# Fitting a minibinder to an HTH arsR-type domain-containing protein

The site on this target, an HTH arsR-type domain-containing protein, posed a problem of mixed chemistry. Its helices displayed leucines and aromatic rings among charged and polar groups, so a binder had to cover greasy surface without leaving polar atoms buried and unpaired.

Target sequence: MIFAALGDETRLRLVAILCGGGALSISQLTLGTAISRQAVTKHLRVLAQAGLVRDAKLGRERLWAFEPARLVEARRSLEVISQQWDHALGQLQAFVES

Starting minibinder, 69 residues: SAIAALLAVMQRKNRALKYYKNRILSILDNGGTAKELTEAANMYVRIEAELKVDLPEMKRLVAEYLRSQ

In silico complex, binder last:
Amino acid sequence: MIFAALGDETRLRLVAILCGGGALSISQLTLGTAISRQAVTKHLRVLAQAGLVRDAKLGRERLWAFEPARLVEARRSLEVISQQWDHALGQLQAFVES
Amino acid sequence: SAIAALLAVMQRKNRALKYYKNRILSILDNGGTAKELTEAANMYVRIEAELKVDLPEMKRLVAEYLRSQ
Repeated sequence: MIFAALGDETRLRLVAILCGGGALSISQLTLGTAISRQAVTKHLRVLAQAGLVRDAKLGRERLWAFEPARLVEARRSLEVISQQWDHALGQLQAFVES
Repeated sequence: SAIAALLAVMQRKNRALKYYKNRILSILDNGGTAKELTEAANMYVRIEAELKVDLPEMKRLVAEYLRSQ
């Protein structure tokens, strides 16, 4: 799920910028990319639909930030996947040794 | 044996998968470049896809071995 939304280099770049930079405007995010402001907005909508980012108004500016709850979920998902492979390969190792 | 050989391959891939998992998590926690995140995520996805192909092959080898006993 998380990697489907991150299957685009530009979206991965936006996530990385937000993880390191906190809440940023479209203008700030656009400076970190080689694409138009309109294209950045489209990518942010995809990330928002996947729950990876959200926006908030600060005065007259709209700021975008990485969604902290999704980071916890992404971390848990990767750890569960790792545990599943460890388990499957451990069973195979025991079979080979029997 | 064919089973032991494939298992060794899958174990190497699982170690690499863990390496790239930890890279992704570190970039998400501490920040990093988009290039670094993209490379780690692409490697993770590629290695996991390879393991997903290896697993049914392993199941076929184990089933054949058990049938031949």

Nothing here was measured; every structure and outcome was predicted. Each step mutated the incumbent, the best design so far, and mutations were carried forward only where stated. Mutated residues belong to the binder, and their contact partners to the target.

## Step 1: K21I and L51W

Let's talk about K21I and L51W. K21 lay against L78, and L51 against W85. The pair was predicted to hurt binding severely. No reliable pose emerged to show which mutation was responsible.

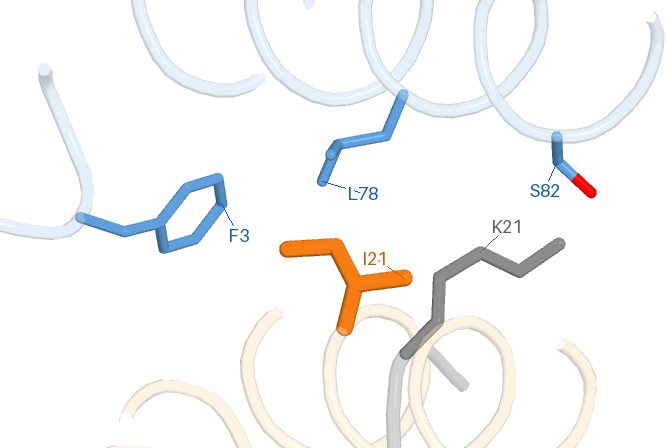
K21I near target F3, L78 and S82, with the old side chain gray, the new one orange and target residues blue. These views use one predicted model apiece and draw its polar contacts as dashes; the description keeps to bonds found in a majority of the models.

## Step 2: L28M and L66H

L28 touched L71, and L66 touched F95. Predicted binding by this variant resembled the incumbent's. Both replacements kept their partners, suggesting tolerant positions, and binder I3 gained contact with F95.

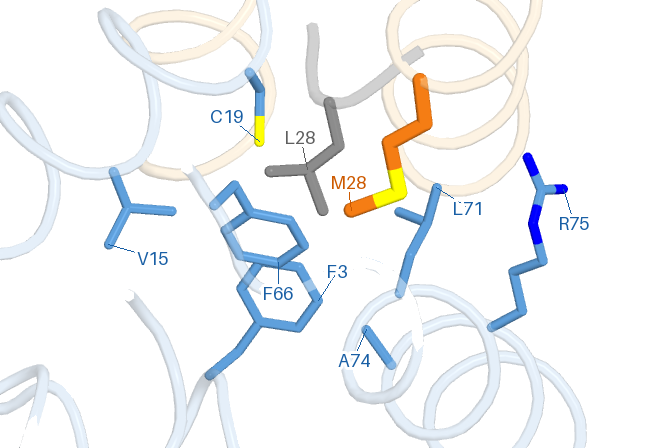
L28M near target L71, A74 and R75.

## Step 3: G32A and V62I

Loop residue G32 grazed A16, while V62 met F95. The variant was expected to bind about as well as the incumbent. A32 had no steady partner, and I62 stayed on F95, apparently a conservative exchange.

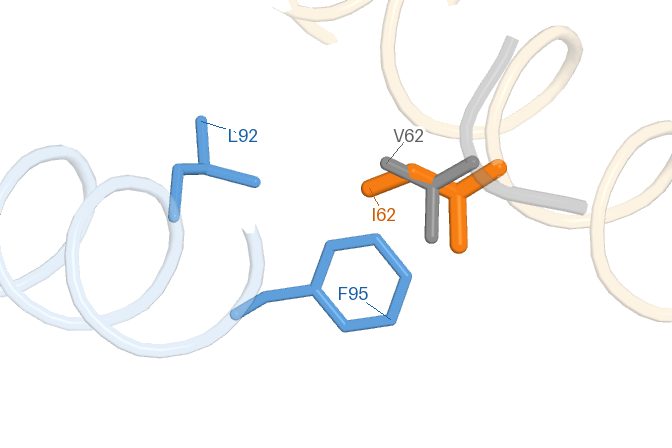
V62I beside target L92 and F95.

## Step 4: Y44L and K52E

Y44 rested on L78, and K52 brushed W85. Mutating both gave a binder modelled to be about as tight as the incumbent. L44 met F3 instead and E52 lay against W85, perhaps offsetting the lost contact.

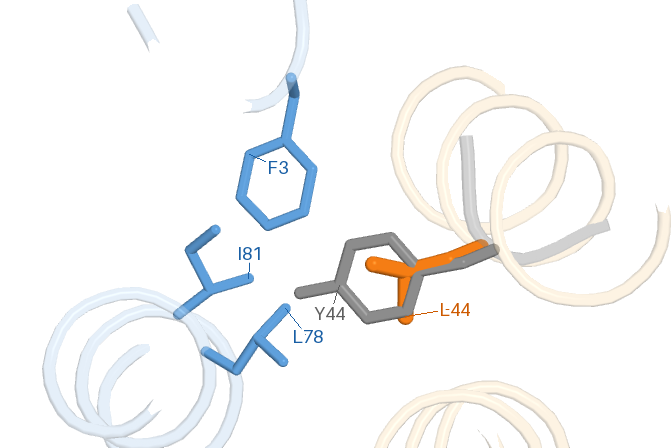
Y44L among target F3, L78 and I81.

## Step 5: A34L and A41S

A34 contacted R13, while A41 scarcely reached F3. Against the target, the variant's predicted performance was on par with the incumbent's. L34 added L12 and S41 settled against F3, but extra contact brought no evident benefit.

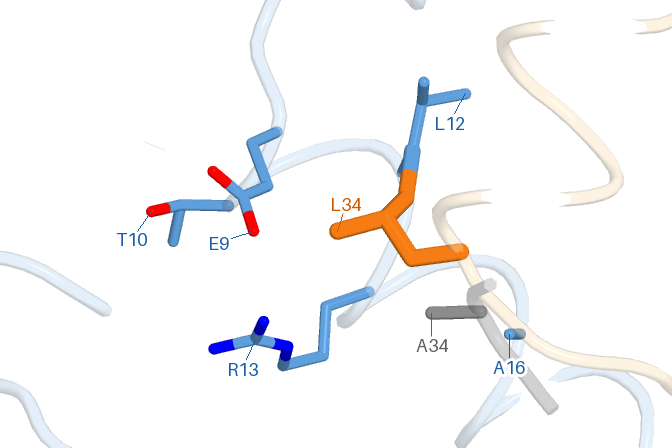
A34L near target L12 and R13.

## Step 6: K18R and D29T

K18 and D29 formed salt bridges with D86 and R75, respectively. The mutations left predicted binding essentially unchanged. R18 kept its bridge and T29 hydrogen-bonded to R75, so a neutral polar partner seemed sufficient for that arginine.

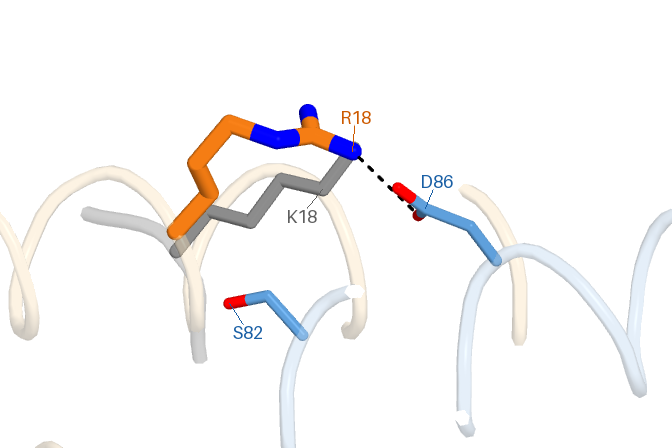
K18R beside target S82 and D86.

## Step 7: T38I and V45W

T38 touched L12, and V45 skimmed F3. Computed binding stayed close to the incumbent's. I38 spanned E9, L12 and R13, W45 met F3, and binder E48 reached I81. These added contacts did not explain the flat result.

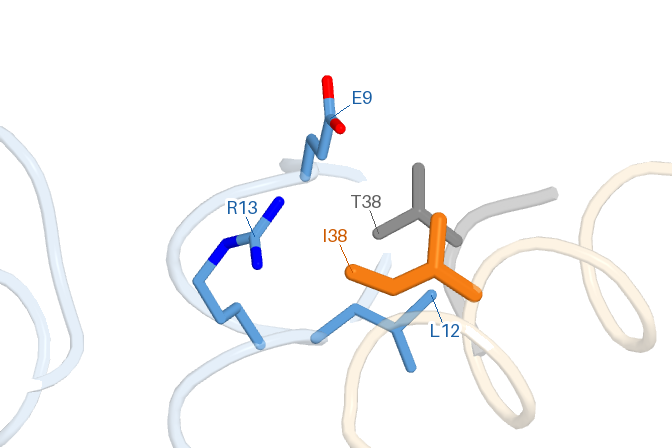
T38I with target E9, L12 and R13.

## Step 8: I24W and A34W

I24 sat against F3, and A34 against R13. This variant was expected to bind roughly as tightly as the incumbent. W24 added L78 while W34 lacked a steady partner, so gain and loss may have cancelled.

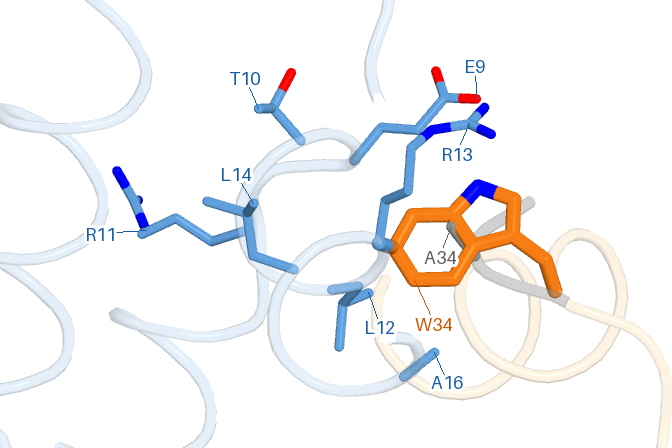
A34W near target E9, L12, R13 and A16.

## Step 9: L28M and A34P

L28 contacted L71, and A34 contacted R13. Methionine and proline here yielded much the same predicted affinity as the incumbent's. M28 retained L71 and P34 touched R13 and A16, again suggesting permissive positions.

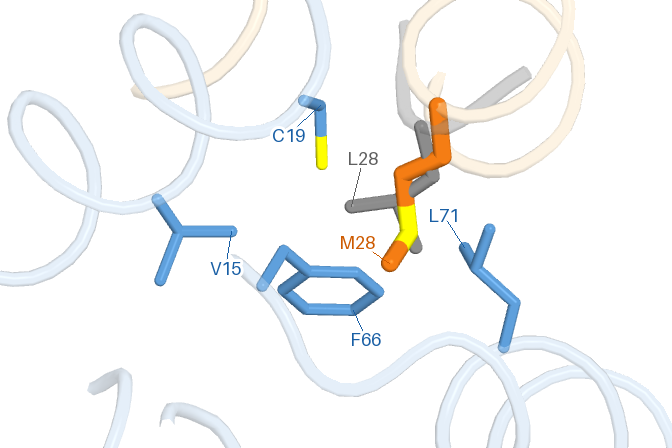
L28M among target V15, C19, F66 and L71.

## Step 10: E48R and L51N

E48 lightly touched I81 and W85, while L51 leaned on W85. The variant performed far worse than the incumbent in the prediction, with no dependable pose. Polar asparagine may have been a poor cover for the tryptophan ring, though the charge reversal could also have mattered.

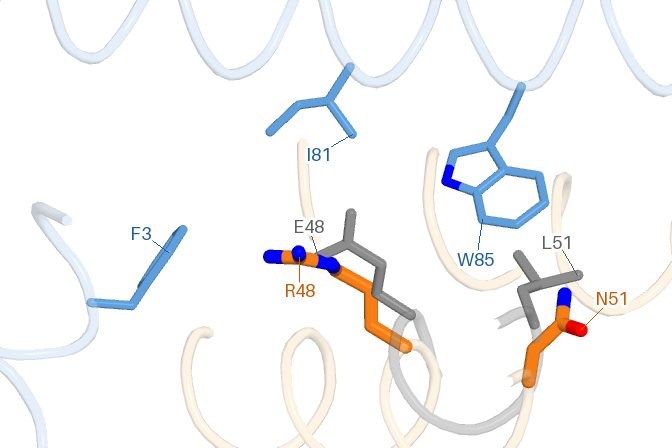
E48R and L51N overlaid near target F3, I81 and W85.

## Step 11: A4R and A5K

Consider A4R and A5K. A4 grazed V96, and A5 had no consistent partner. Predicted binding hardly changed. R4 touched V96 and hydrogen-bonded to its backbone, while K5 remained unengaged. Water may have competed for such a peripheral bond.

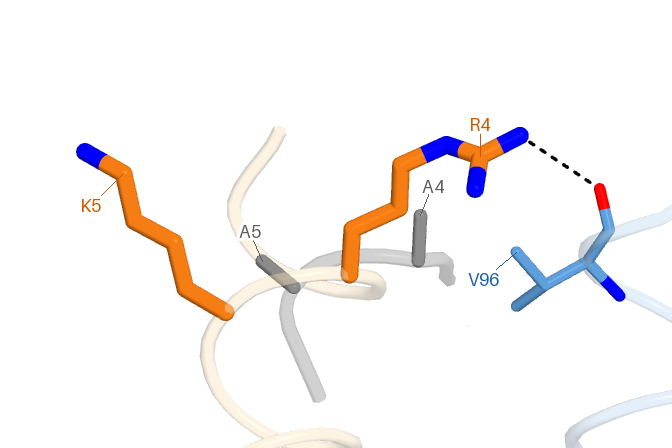
A4R and A5K with target V96.

## Step 12: K18A and L51R

K18 paired with D86, and L51 covered part of W85. Predicted binding trailed the incumbent's badly, and the binder could not be placed reliably. Removing a salt bridge or putting charge into a hydrophobic contact could each have contributed.

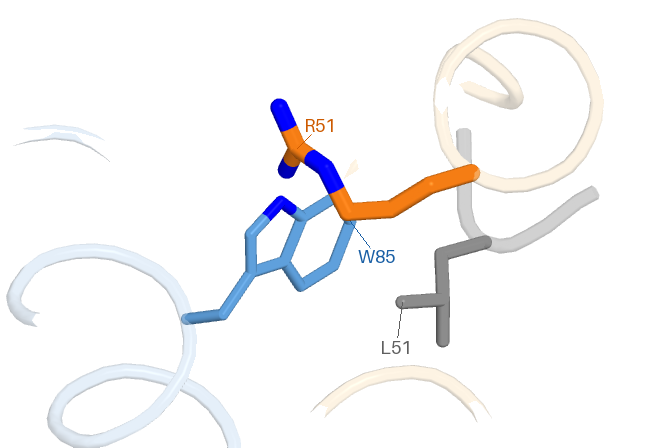
L51R overlaid beside target W85.

## Step 13: L17I and K21L

L17 just reached W85, and K21 lay along L78. The variant was expected to bind far less tightly than the incumbent. Its pose was uncertain. As in step 1, a branched hydrocarbon may have been a poor substitute for long, charged lysine, although L17I remained a suspect.

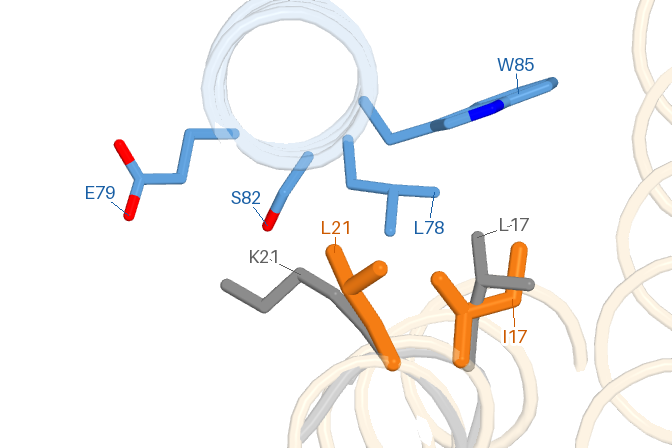
K21L and L17I overlaid near target L78, E79, S82 and W85.

## Step 14: Y44H and E48N

Y44 contacted L78, while E48 only brushed I81 and W85. The resulting binder was predicted to be tighter and became the incumbent, carrying both mutations forward. H44 touched L78 and I81, N48 hydrogen-bonded to W85, and binder I24 gained L78. A neutral amide plausibly suited this greasy patch, since it can accept a bond from tryptophan's ring NH without burying a charge. Neither mutation was tested alone, however.

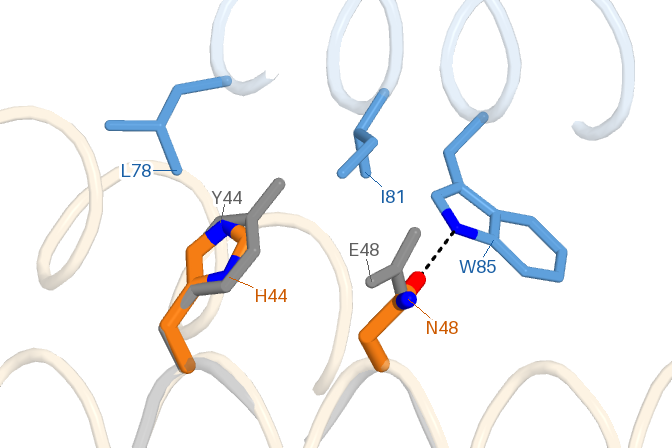
Y44H and E48N overlaid near target L78, I81 and W85.

## Step 15: L7I and K21H

L7 touched L92, Q93 and V96. K21 now lay along L78, E79 and S82, forming a salt bridge with E79. Against the target, the variant was predicted to perform worse than the incumbent. I7 lost Q93 and H21 kept only L78, perhaps because histidine is shorter and mostly uncharged. Either loss could have mattered.

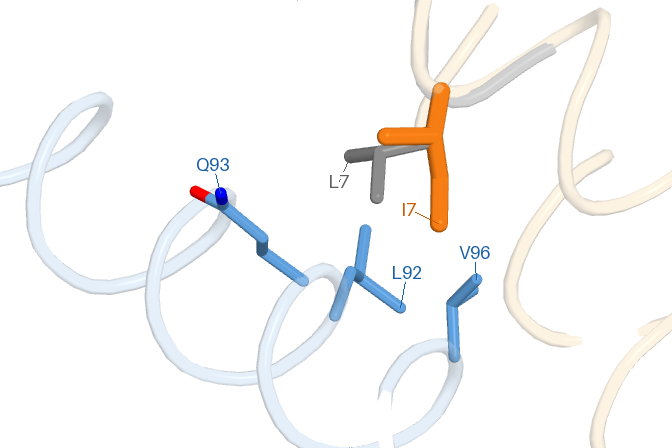
L7I overlaid near target L92, Q93 and V96.

## Step 16: N48M and L66Y

Let's turn to N48M and L66Y. N48 hydrogen-bonded to W85, and L66 touched F95. The pair hurt predicted binding. M48 lay against I81 and W85, Y66 kept F95, binder I3 gained F95, and binder H44 lost I81. Since position 66 had tolerated histidine, losing the hydrogen bond seemed the likelier cause.

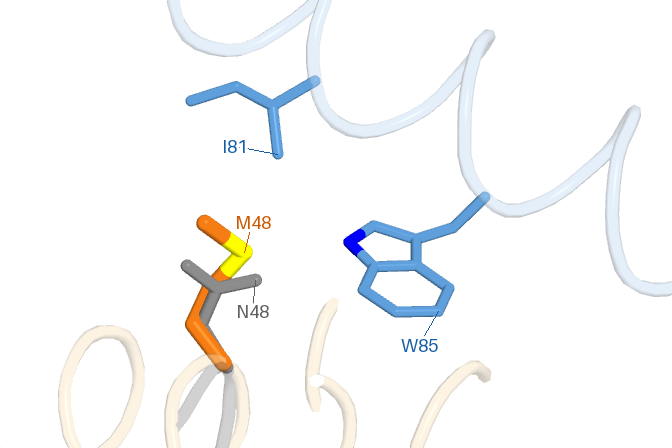
N48M overlaid beside target I81 and W85.

## Step 17: A41R and K52Y

A41 now rested on F3, while K52 still only grazed W85. Predicted binding far surpassed the incumbent's, and both mutations were carried forward. R41 kept F3, Y52 packed against W85, and binder K35 gained a backbone hydrogen bond with E9. Arginine's long hydrocarbon stem and tyrosine's ring may have covered the target's aromatics more fully, but their contributions could not be separated.

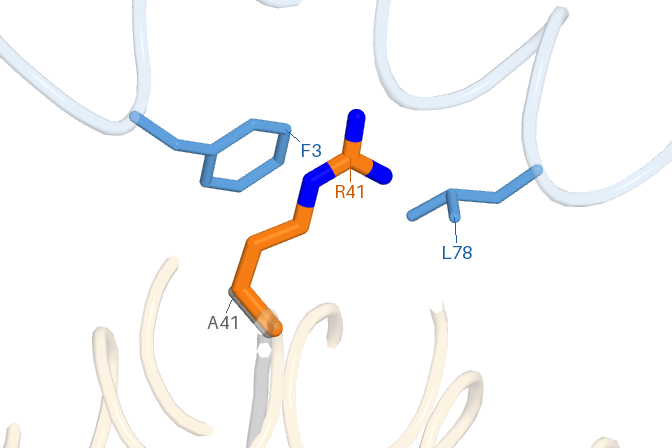
A41R beside target F3 and L78.

## Step 18: I3K and G32M

I3 skimmed F95 and V96, and G32 skimmed L12. This variant was expected to bind much less tightly than the incumbent. K3 met F95, M32 reached C19 and F66, and the pose shifted. Binder M10 and N14 gained W85 and binder L37 gained L12, but M10 lost L89, binder A34 lost G7, and binder Q11 lost its hydrogen bond to Q93. Methionine's bulk may have displaced the binder where alanine had been tolerated, though I3K could have shared the blame.

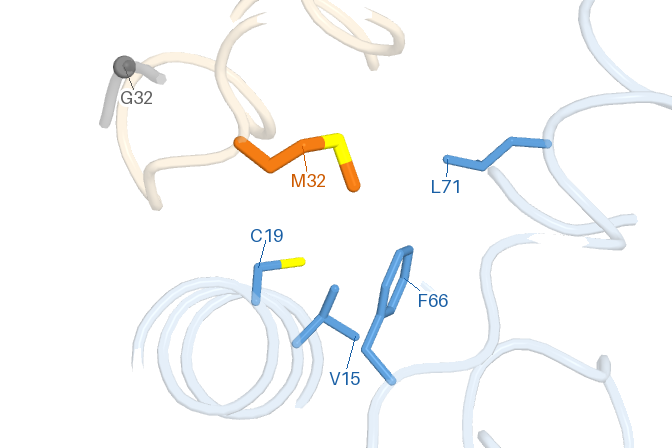
G32M overlaid near target V15, C19, F66 and L71.

## What this target wants from a binder

The best design came from step 17. It carried A41R, Y44H, E48N and K52Y, had a confidently modelled interface, and was predicted to bind far better than the start.

Its sequence: SAIAALLAVMQRKNRALKYYKNRILSILDNGGTAKELTEARNMHVRINAELYVDLPEMKRLVAEYLRSQ

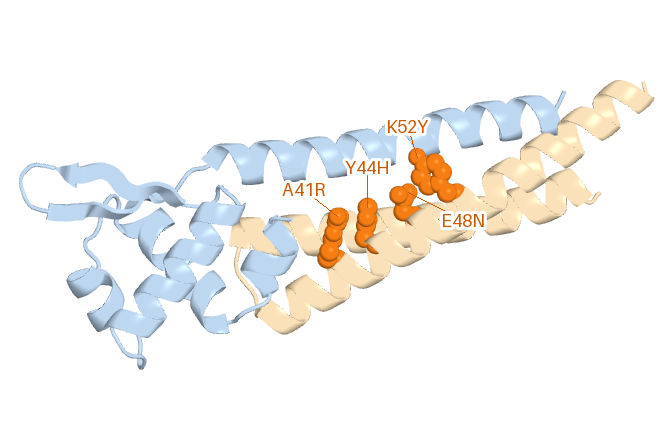
The final complex, with the target pale blue, the binder pale orange and side chains that differ from the start as orange spheres.

The predictions favored surrounding target W85 with leucines at binder positions 17, 51 and 55, tyrosine at 52 and a neutral hydrogen-bonding side chain at 48. They also favored arginine at 41 against F3 and histidine at 44 against L78 and I81, though every gain came from paired mutations.

Hydrophobic contacts extended this core, with binder I24, L25, L28 and L37 covering the region around target F3, L71 and L78, and binder L7, M10, M58, V62, Y65 and L66 covering target L89 through V96. On the polar side, binder Q11 paired with Q93, N14 and K18 with D86, K21 with E79, and D29 with R75.

The predictions argued against replacing binder K21 or L51, giving up the hydrogen bond at 48, or putting bulk at 32, although none of these changes was isolated. Extra contacts at positions 4, 34, 38 and 45 brought no clear predicted gain.